Q: The target is a replication-relaxation family protein from Bacillaceae, and the sequence may cover only one domain of it.
Target sequence: LNSGAYHASVAKHMKGNKSSTQIHGSTMTIVKPDWIIELKGSKGIRDAIINIELDMGTEPIETLAQKVFKYALLAEKNRDKLHIMDIVIADNSFSNRTTLSNGIGRTENIVKRFNADSAVINRAKESGLKIIVRPLRHNVKAVYEALRKN
Starting binder, 86 residues: ESDELEIRIIFFVDDDDDDEEKLAKKLENLRDFLKLFGDNVKLTIIVVSDDGPKVVNEESFKFDDDDFDKLSREIRKTVKSFKKSR

This is the structural model for those sequences.
């Protein structure tokens, strides 16, 4: 199996087992996105794995930056597919009962942090990892644009 | 048949950070995604918890708000069943 089996193995280890898990024949850093989209593309859409991090605004931005290295490792080991780290900033769209904002300020802060860190930027480039940071209301369009072949 | 986009969605449940607002936002994100890609899609949805994976959907999909509402209820039910087992 592909990346789906990898993430299922991660879920099993969360049952109180903290040992490293060998994935694809090598020891891997364990990741657990909020959800994953695996695409086998057709006309005009690329084969892709999209790891979604839904940001509710409570996680330190430094923690998000460290996750880039984990997703870059996955991308490096599975270069036959486009890997996207999709940071979805929770916003107040589609909700009448929320303390959430429009997400713009948090989005800008995350982008600023990533762009200021050459280690993050270079690692993403080297691995082929695509990083998207957008509020929920604008996020899927950005993902779609990244998935389309030119 | 060969022109069909194949989508597999893996939805992780975590006891420590699961609340109703976060789940609602995850489902809205999923709705937006399926709406954009939603015609002639072979869709598989798997919910993964500490108890392992559970397949929620495994059939061809054409986006429809009522069908998504049913799917959303199934995902919520699956998530709630995990929380009660704790």
């Amino acid at each position: 199996l592909n990346s789906g089996a990898y993430h299922a193995s991660v879920a099993k280890h969360m049952k109180g087992n903290k040992s490293s898990t060998q994935i694809h024949g090598s020891t891997m850093t364990i990741v657990k996105p909020d959800w994953i989209i695996e695409l086998k593309g057709s006309k005009g859409i690329r084969d892709a794995i999209i790891n979604i991090e839904l940001d509710m605004g409570t996680e330190p931005i430094e923690t998000l930056a460290q996750k880039v290295f984990k997703y870059a490792l996955l991308a490096e080991k599975n270069r036959d597919k486009l890997h996207i780290m999709d940071i979805v900033i929770a916003d107040n769209s589609f909700s009448n009962r929320t303390t959430l904002s429009n997400g713009i300020g948090r989005t800008e802060n995350i982008v600023k942090r990533f762009n200021a860190d050459s280690a993050v930027i270079n690692r993403a480039k080297e691995s082929g990892l695509k990083i998207i940071v957008r509020p929920l209301r604008h996020n899927v369009k950005a993902v779609y644009e990244a998935l389309r072949k030119n | 048949e060969s022109d069909e986009l194949e989508i597999r969605i893996i939805f992780f449940v975590d006891d420590d950070d699961d609340d109703e607002e976060k789940l609602a936002k995850k489902l809205e994100n999923l709705r937006d995604f399926l709406k954009l890609f939603g015609d002639n899609v072979k869709l598989t949805i798997i919910v993964v918890s500490d108890d392992g994976p559970k397949v929620v959907n495994e059939e061809s999909f054409k986006f429809d708000d009522d069908d998504f509402d049913k799917l959303s209820r199934e995902i919520r039910k699956t998530v709630k069943s995990f929380k009660k087992s704790r």
Where on the target does this binder sit?

A: Mostly along the target strand Asp34 to Lys40, with the nearby strand residues Ile50, Ile52 and Leu54, the loop Ala90 to Phe94, and the helix from Leu136 to Leu147. The site mixes greasy surface (Trp35, Ile37, Val140) with charge (Asp34, Glu38, Lys40). The binder's first strand, Glu6 to Phe12, pairs with the target strand, and its first helix lies across the rest. Structures and binding outcomes here are all computed, not measured.

Q: First step: aspartate 3 to glutamine, in a loop, and lysine 26 to histidine, on the first helix. The backbone of Asp3 hydrogen-bonds to target Ser42, and Lys26 lies against Asp34 and Leu54. Should I expect this pair to boost binding?

A: No, expect no real change, so the starting binder stays the working design. Gln3 loses the hydrogen bond and only skims Ser42 and Lys43. His26 keeps its neighbours and adds Trp35, with a hydrogen bond. Perhaps the loss and the gain offset each other.

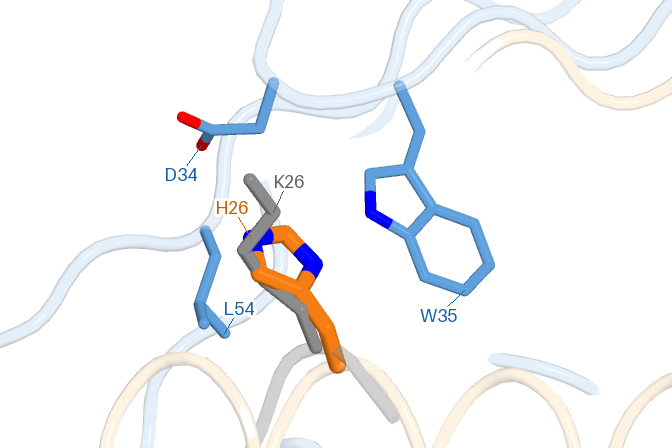
Lysine 26 to histidine beside target Asp34, Trp35 and Leu54, with the old side chain gray, the new one orange and the target blue. Dashes in these pictures mark polar contacts in a single prediction; only those that persist from model to model count as bonds in the text.

Q: Next, glutamate 4 to aspartate, lysine 22 to isoleucine, phenylalanine 37 to leucine and aspartate 50 to phenylalanine. Lys22 forms a salt bridge with Asp34, Phe37 rests on Tyr144 and Leu147, and Glu4 and Asp50 make only marginal contact. How does this variant stack up against the working design on binding?

A: Far behind it, by prediction, so none of the four is kept. Ile22 and Leu37 lose their target contacts, and the binder shifts. Isoleucine has no charge to offer Asp34, a likely part of the problem, though four swaps came together.

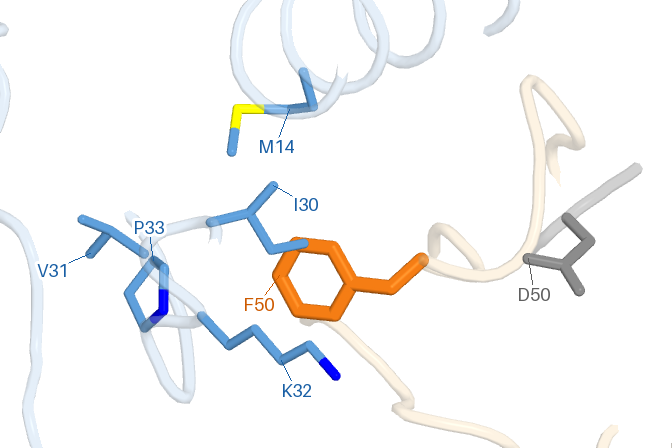
Aspartate 50 to phenylalanine, with the old binder laid onto the new pose, near target Met14 and Lys32.

Q: Now isoleucine 7 to asparagine, on the strand, and leucine 36 to arginine, on the helix. Ile7 sits on target Leu39; Leu36 sits on Val140 and Tyr144. What is the expected binding outcome relative to the working design?

A: Likely impaired, and by a large margin; both swaps are dropped. Asn7 still meets Leu39 and hydrogen-bonds to the backbone of Lys40, while Arg36 reaches Ser93, Leu136 and Val140. The pose shifts even so. Polar or charged groups have probably replaced useful greasy contact, but the two effects can't be separated.

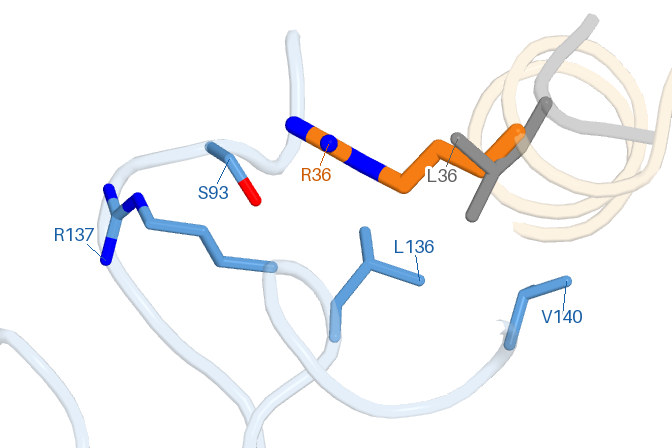
Leucine 36 to arginine, with the old binder laid onto the new pose, near target Ser93, Leu136 and Val140.

Q: Imagine a version that differs from the working design only by arginine 8 to glycine and phenylalanine 12 to glutamate, both on the strand. Arg8 has a salt bridge with Glu38, and Phe12 covers Lys32, Pro33, Asp34 and Ile36. How would its affinity compare?

A: Much lower, according to the prediction, and the working design stands. Gly8 keeps the backbone pairing with Glu38 but has no side chain to bridge to it. Glu12 only grazes His24 and Ile36, in a different pose. Losing the salt bridge and a large greasy side chain together plausibly explains the drop.

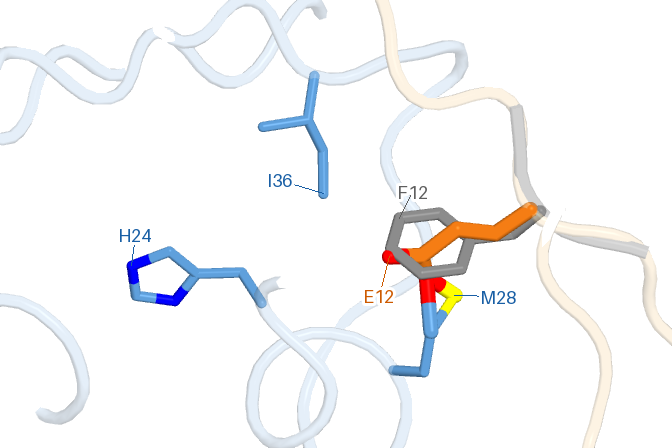
Phenylalanine 12 to glutamate, with the old binder laid onto the new pose, near target His24, Met28 and Ile36.

Q: Take arginine 8 to aspartate, with asparagine 57 to phenylalanine on the third strand. Arg8 has that salt bridge with Glu38; Asn57 touches nothing on the target. Should I expect a boost?

A: Yes, a boost is predicted, and both swaps are carried forward. The contacts don't explain it. Asp8 keeps the backbone pairing but brings a like charge close to Glu38, and Phe57 still touches nothing. Elsewhere, Phe33 gains Trp35 while Asp3 and Leu5 lose their loop contacts. Neither swap can be given the credit.

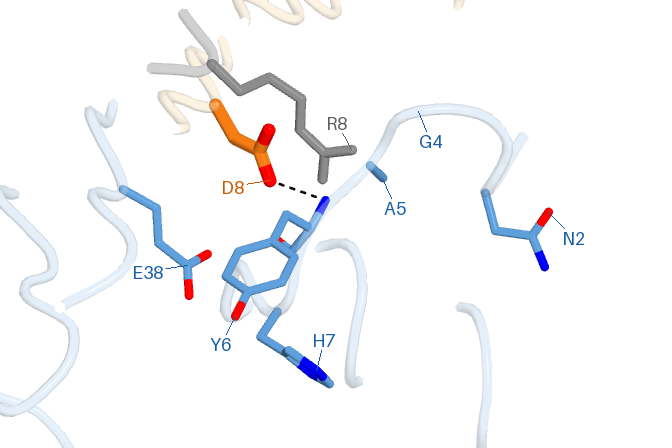
Arginine 8 to aspartate, near target Glu38 and Tyr6.

Q: On that new working design, lysine 22 to arginine, on the helix, and valine 48 to arginine, on the second strand. Lys22 has its salt bridge with Asp34 and lies on Leu54 and Met56; Val48 rests on Met14. How does the variant stack up?

A: Behind it, by prediction, so both are set aside. Arg22 keeps every contact and adds a hydrogen bond to the backbone of Leu54. Arg48 trades Met14 for Asn17, and the pose shifts. Putting a charge where valine met a greasy neighbour may be what hurts, but this step doesn't isolate it.

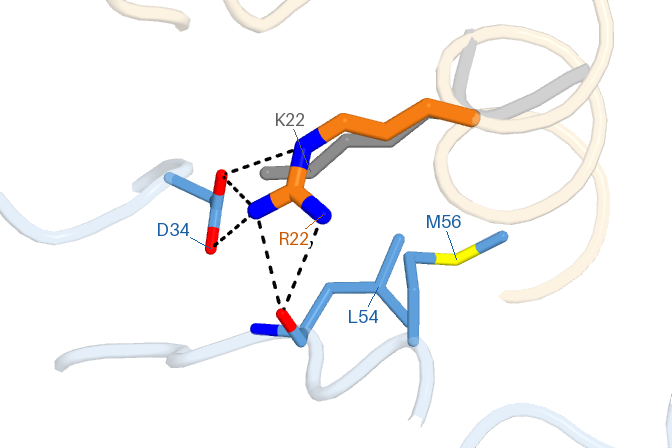
Lysine 22 to arginine, near target Asp34, Leu54 and Met56.

Q: Next come glutamate 6 to methionine, isoleucine 7 to threonine and aspartate 8 to threonine on the strand, with lysine 26 to tyrosine on the helix. Glu6 pairs with Lys40, Ile7 sits on Leu39, Asp8 pairs with Glu38, and Lys26 lies on Asp34, Trp35 and Leu54. What is the expected outcome?

A: Likely impaired, severely, and the working design is unchanged. Met6 loses the backbone pairing with Lys40. Thr7 and Thr8 keep their main contacts, and Tyr26 even gains a hydrogen bond to Asp34. Methionine also lacks the negative charge that suits Lys40, a possible factor among four.

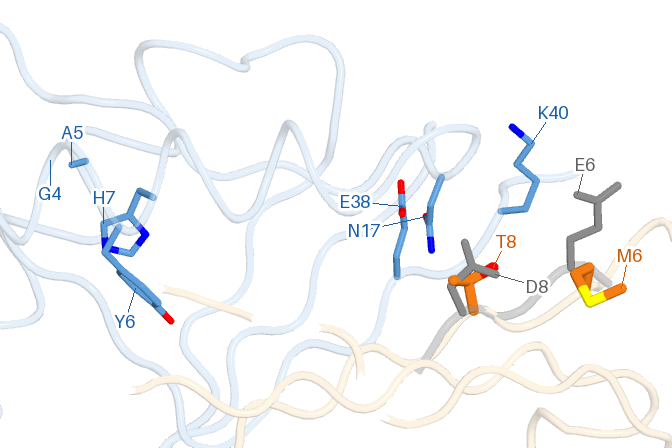
Aspartate 8 to threonine and glutamate 6 to methionine, near target Glu38 and Lys40.

Q: Imagine the working design with only lysine 25 to arginine and phenylalanine 37 to histidine, both on the helix. Lys25 touches Leu54 and Met56 and hydrogen-bonds to the backbone of Asp91 and Ser93; Phe37 now lies on Leu39. How would its affinity compare?

A: Much lower, by prediction; neither swap is kept. Arg25 actually touches more, adding Ala90, Phe94 and Leu100, and His37 moves to Tyr144 with a hydrogen bond. The listed contacts don't account for so large a fall, though histidine is smaller and more polar than phenylalanine.

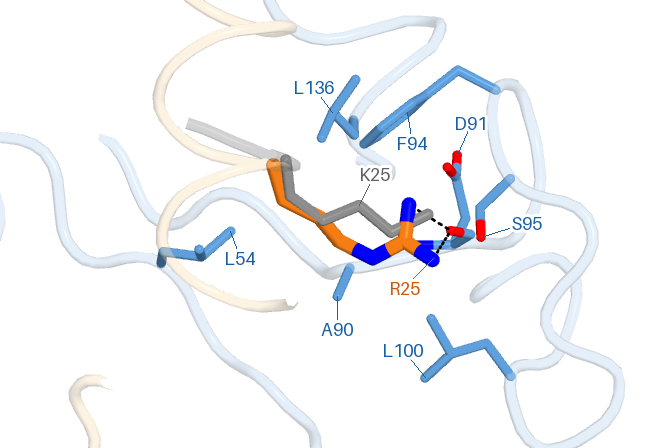
Lysine 25 to arginine, near target Leu54, Asp91 and Phe94.

Q: Then aspartate 8 to lysine, phenylalanine 11 to tyrosine and phenylalanine 12 to leucine on the strand, plus lysine 22 to arginine again on the helix. Asp8 sits near like-charged Glu38, Phe11 lies on Trp35, Phe12 on Pro33 and Ile36, and Lys22 bridges to Asp34. Should I expect a boost?

A: Yes, a boost is predicted, and all four swaps join the working design. Lys8 keeps the backbone pairing, Tyr11 stays on Trp35, Leu12 keeps Ile36, and Arg22 holds its salt bridge while bonding to the backbone of Leu54. Asp3 and Leu5 regain their loop contacts. Removing the like charge facing Glu38 probably helps, but the gain belongs to the group.

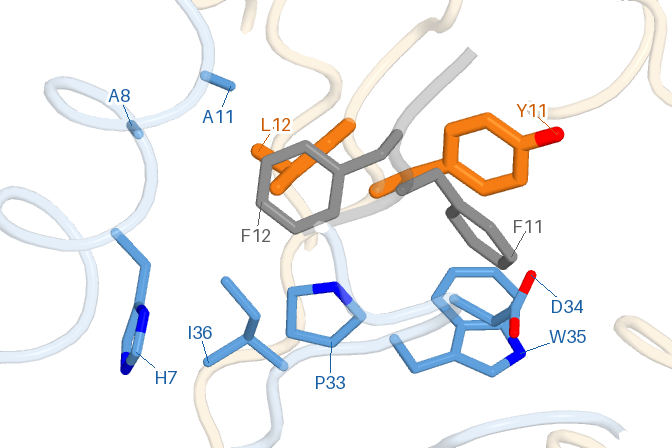
Phenylalanine 12 to leucine and phenylalanine 11 to tyrosine, near target Trp35 and Ile36.

Q: How does a variant with glutamate 1 to serine and aspartate 32 to asparagine stack up? Glu1, in the leading loop, touches nothing; Asp32, on the helix, lies against Val140.

A: Roughly level, by prediction, so the working design stays put. Ser1 still touches nothing, and Asn32 still meets Val140. Asparagine is close to aspartate in size, and Val140 has no charge to miss.

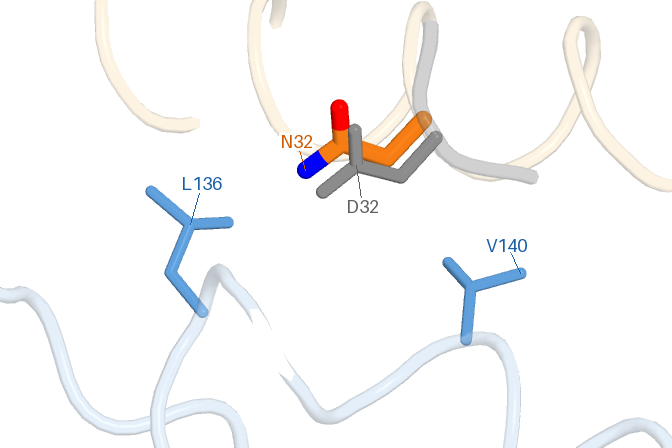
Aspartate 32 to asparagine, near target Leu136 and Val140.

Q: Now glutamate 4 to glutamine in the loop, with lysine 25 to leucine, glutamate 28 to leucine and leucine 30 to isoleucine on the helix. Glu4 grazes Lys40 and Ser42, Lys25 lies on Leu54 and Met56 and bonds to the backbone of Asp91, Glu28 bonds to Ser93 near like-charged Asp91, and Leu30 covers Trp35. What is the expected outcome?

A: Likely comparable, so nothing is carried forward. Leu25, Leu28 and Ile30 keep their greasy contacts, while the hydrogen bonds of Lys25 and Glu28 go. The backbone of Gln4 gains one to Ser42. Greasy contact seems able to stand in for the lost polar contact here.

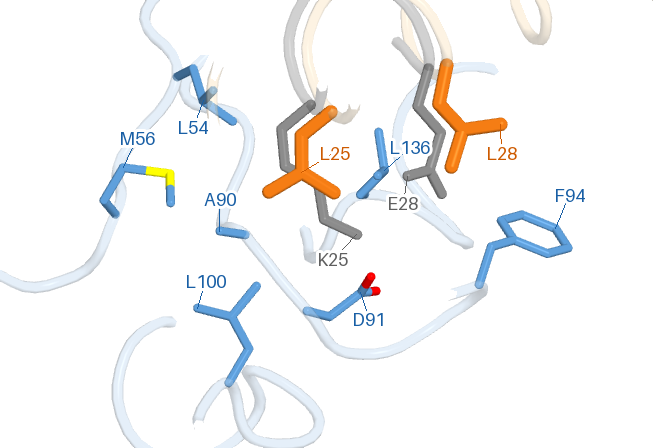
Lysine 25 to leucine and glutamate 28 to leucine, near target Leu54, Met56, Phe94 and Leu136.

Q: Imagine only serine 60 to aspartate, on the third strand, and glutamate 74 to lysine, on the second helix. Neither residue touches the target. How would affinity compare?

A: Roughly unchanged, by prediction, and neither swap is adopted. The new residues touch nothing either. Ile75 loses its contact with Trp35, apparently at little cost.

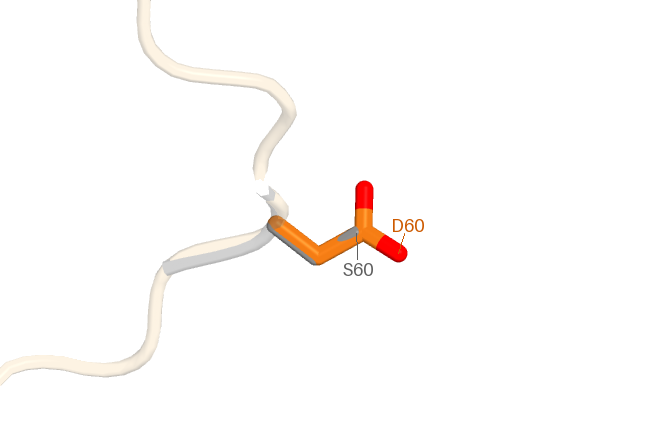
Serine 60 to aspartate, with no target residue close enough to be drawn.

Q: Next, four helix swaps: lysine 25 to phenylalanine, leucine 27 to phenylalanine, glutamate 28 to isoleucine and leucine 36 to tryptophan. Lys25 and Glu28 have the contacts just described, Leu27 lies on Trp35, and Leu36 on Val140 and Tyr144. Should I expect a boost?

A: No, expect no real change; the working design remains. Phe25 spreads over Leu54, Met56, Val88, Ala90, Phe94 and Leu136. Phe27 keeps Trp35, Ile28 keeps Phe94, and Trp36 adds Lys141. The pose shifts, though, and Asp3 and Leu5 lose their loop contacts, which may offset the gains.

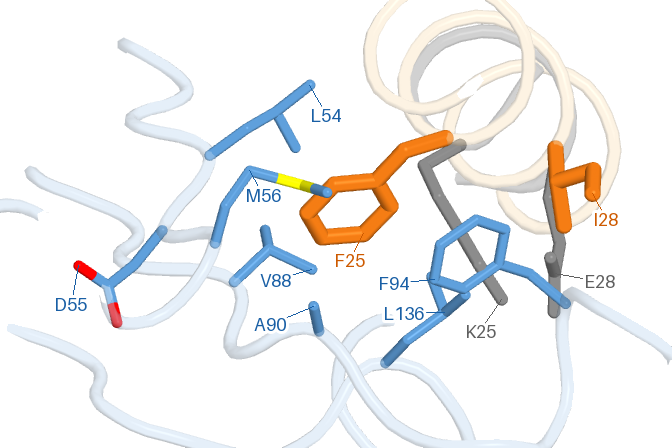
Lysine 25 to phenylalanine and glutamate 28 to isoleucine, near target Leu54, Met56, Phe94 and Leu136.

Q: How does this variant stack up: aspartate 16 to lysine in a loop, lysine 26 to alanine and glutamate 28 to leucine on the helix, and lysine 54 to proline on the third strand? Lys26 now has a salt bridge with Asp34 and lies on Trp35, Glu28 bonds to Ser93, and the other two touch nothing.

A: Far behind, by prediction, and all four are rejected. Ala26 keeps only Trp35, Leu28 keeps Phe94 and Leu136, Lys16 stays clear of the target, and Pro54 meets His13. The pose shifts. Losing the positive charge beside Asp34 is a likely contributor, though not an isolated one.

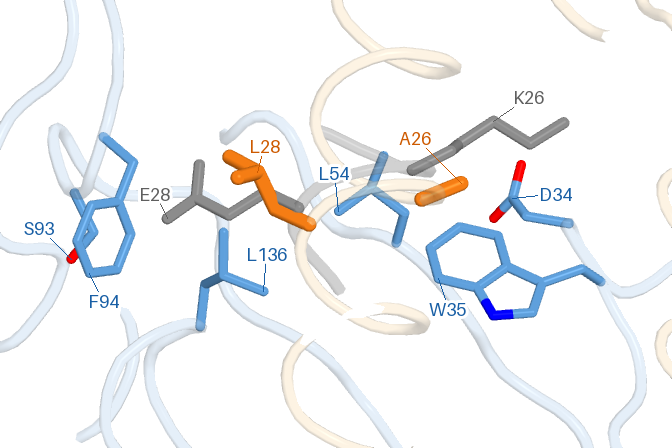
Glutamate 28 to leucine and lysine 26 to alanine, near target Asp34, Trp35, Phe94 and Leu136.

Q: Then glutamate 6 to alanine and isoleucine 9 to asparagine on the strand, with lysine 26 to tyrosine and glutamate 28 to arginine on the helix. Glu6 pairs with Lys40, Ile9 covers Trp35 and Ile37, Lys26 bridges to Asp34, and Glu28 bonds to Ser93. What is the expected outcome?

A: Likely impaired, by a wide margin; the working design holds. Ala6 touches nothing, Asn9 gives up Trp35 and Ile37 for a backbone pairing with Glu38, Tyr26 keeps only Trp35, and Arg28 just brushes Ser93. Polar asparagine is probably a poor match for that greasy patch, but the swaps are tangled together.

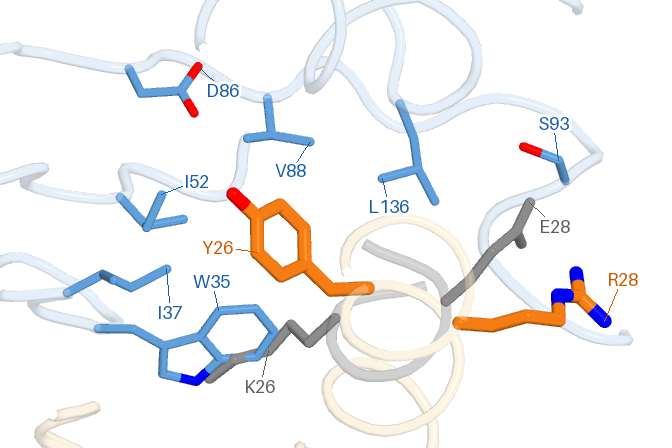
Lysine 26 to tyrosine and glutamate 28 to arginine, with the old binder laid onto the new pose, near target Trp35, Ser93 and Leu136.

Q: Imagine only proline 53 to glutamate and glutamate 59 to glycine, both on the third strand and both clear of the target. How would affinity compare?

A: About the same, by prediction, so neither is taken up. Glu53 gains a hydrogen bond to His13, and Gly59 touches nothing. Asp14 loses a salt bridge with Lys32, which may cancel the gain.

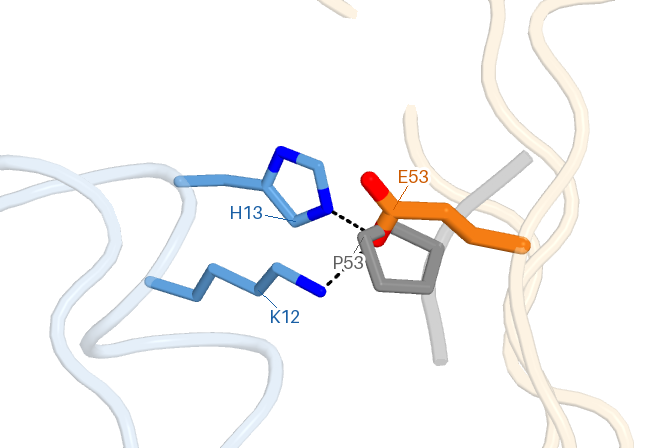
Proline 53 to glutamate, near target Lys12 and His13.

Q: Now glutamate 4 to histidine in the loop, isoleucine 9 to tyrosine on the strand, and leucine 30 to tyrosine and aspartate 32 to leucine on the helix. Glu4 grazes Lys40 and Ser42, Ile9 covers Trp35 and Ile37, Leu30 lies on Trp35, and Asp32 on Val140. Should I expect a boost?

A: No, expect a steep decline; none is kept. Tyr9 holds both its contacts, but Tyr30 and His4 lose theirs, Leu32 moves to Phe94, and the pose shifts. Tyrosine is bulkier than leucine and may not fit at position 30, though the step doesn't single it out.

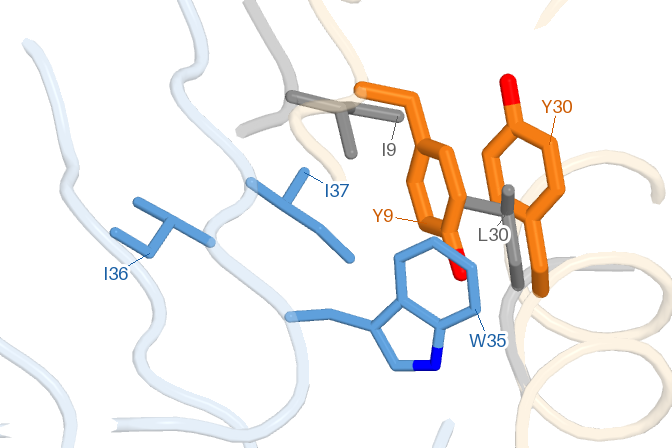
Isoleucine 9 to tyrosine and leucine 30 to tyrosine, near target Trp35, Ile36 and Ile37.

Q: How does a variant with lysine 8 to arginine, aspartate 15 to serine, lysine 25 to valine and glutamate 59 to glycine stack up? Lys8 pairs with Glu38 through its backbone, Lys25 lies on Leu54 and Met56 and bonds to the backbone of Asp91, and the other two touch nothing.

A: Roughly level, by prediction, so the working design is unchanged. Arg8 adds a salt bridge with Glu38, and Val25 adds Ala90 and Phe94 but loses the hydrogen bond. Ser15 and Gly59 touch nothing. Glu28 also loses its bond to Ser93, so gains and losses may balance.

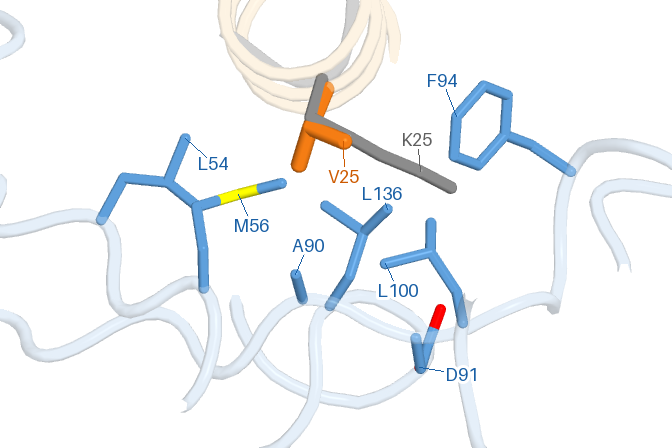
Lysine 25 to valine, near target Leu54, Met56, Asp91 and Phe94.

Q: Which design comes out best overall?

A: The working design, last changed when Lys8, Tyr11, Leu12 and Arg22 came in together. With Phe57 from the earlier step, it differs from the start at five positions and is predicted to bind better.
Final binder: ESDELEIKIIYLVDDDDDDEERLAKKLENLRDFLKLFGDNVKLTIIVVSDDGPKVVFEESFKFDDDDFDKLSREIRKTVKSFKKSR

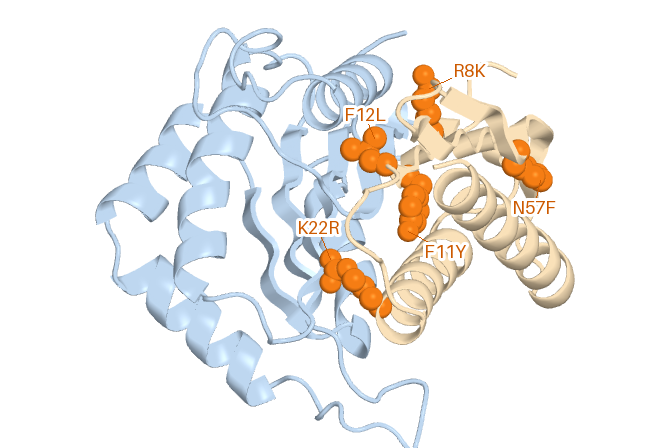
The whole final complex, target pale blue and binder pale orange, with the side chains that differ from the start as orange spheres.

Q: So what does this target want from a binder?

A: The predictions favor a strand paired with Asp34 to Lys40 and a helix over the greasy surface beside it. On the strand, positions 7 and 9 favor isoleucine against Leu39, Trp35 and Ile37; asparagine at either, threonine at 7 and tyrosine at 9 appear only in steps that fall far behind, always in company. Position 12 accepts phenylalanine or leucine, while glutamate appears in a steep decline. Position 6 is best left as glutamate, facing Lys40. Lysine or arginine suits position 8, opposite Glu38, though aspartate also came in with a gain, so charge isn't the whole story.

On the helix, a positive charge at 22 suits Asp34. Position 26 does well with lysine, and histidine was tolerated in the starting design; alanine and tyrosine appear only in poor steps. Position 25 takes lysine, leucine, phenylalanine or valine, and 28 takes glutamate, leucine or isoleucine. Position 30 favors leucine or isoleucine, 36 leucine or tryptophan, and 37 phenylalanine, against Tyr144 and its neighbours.

Avoid polar or charged side chains on the greasy patches, and the loss of positive charge near Asp34. Swaps far from the target mostly change little, though Phe57 arrived with an unexplained gain. Most steps mixed several swaps, so these are leanings to test one at a time.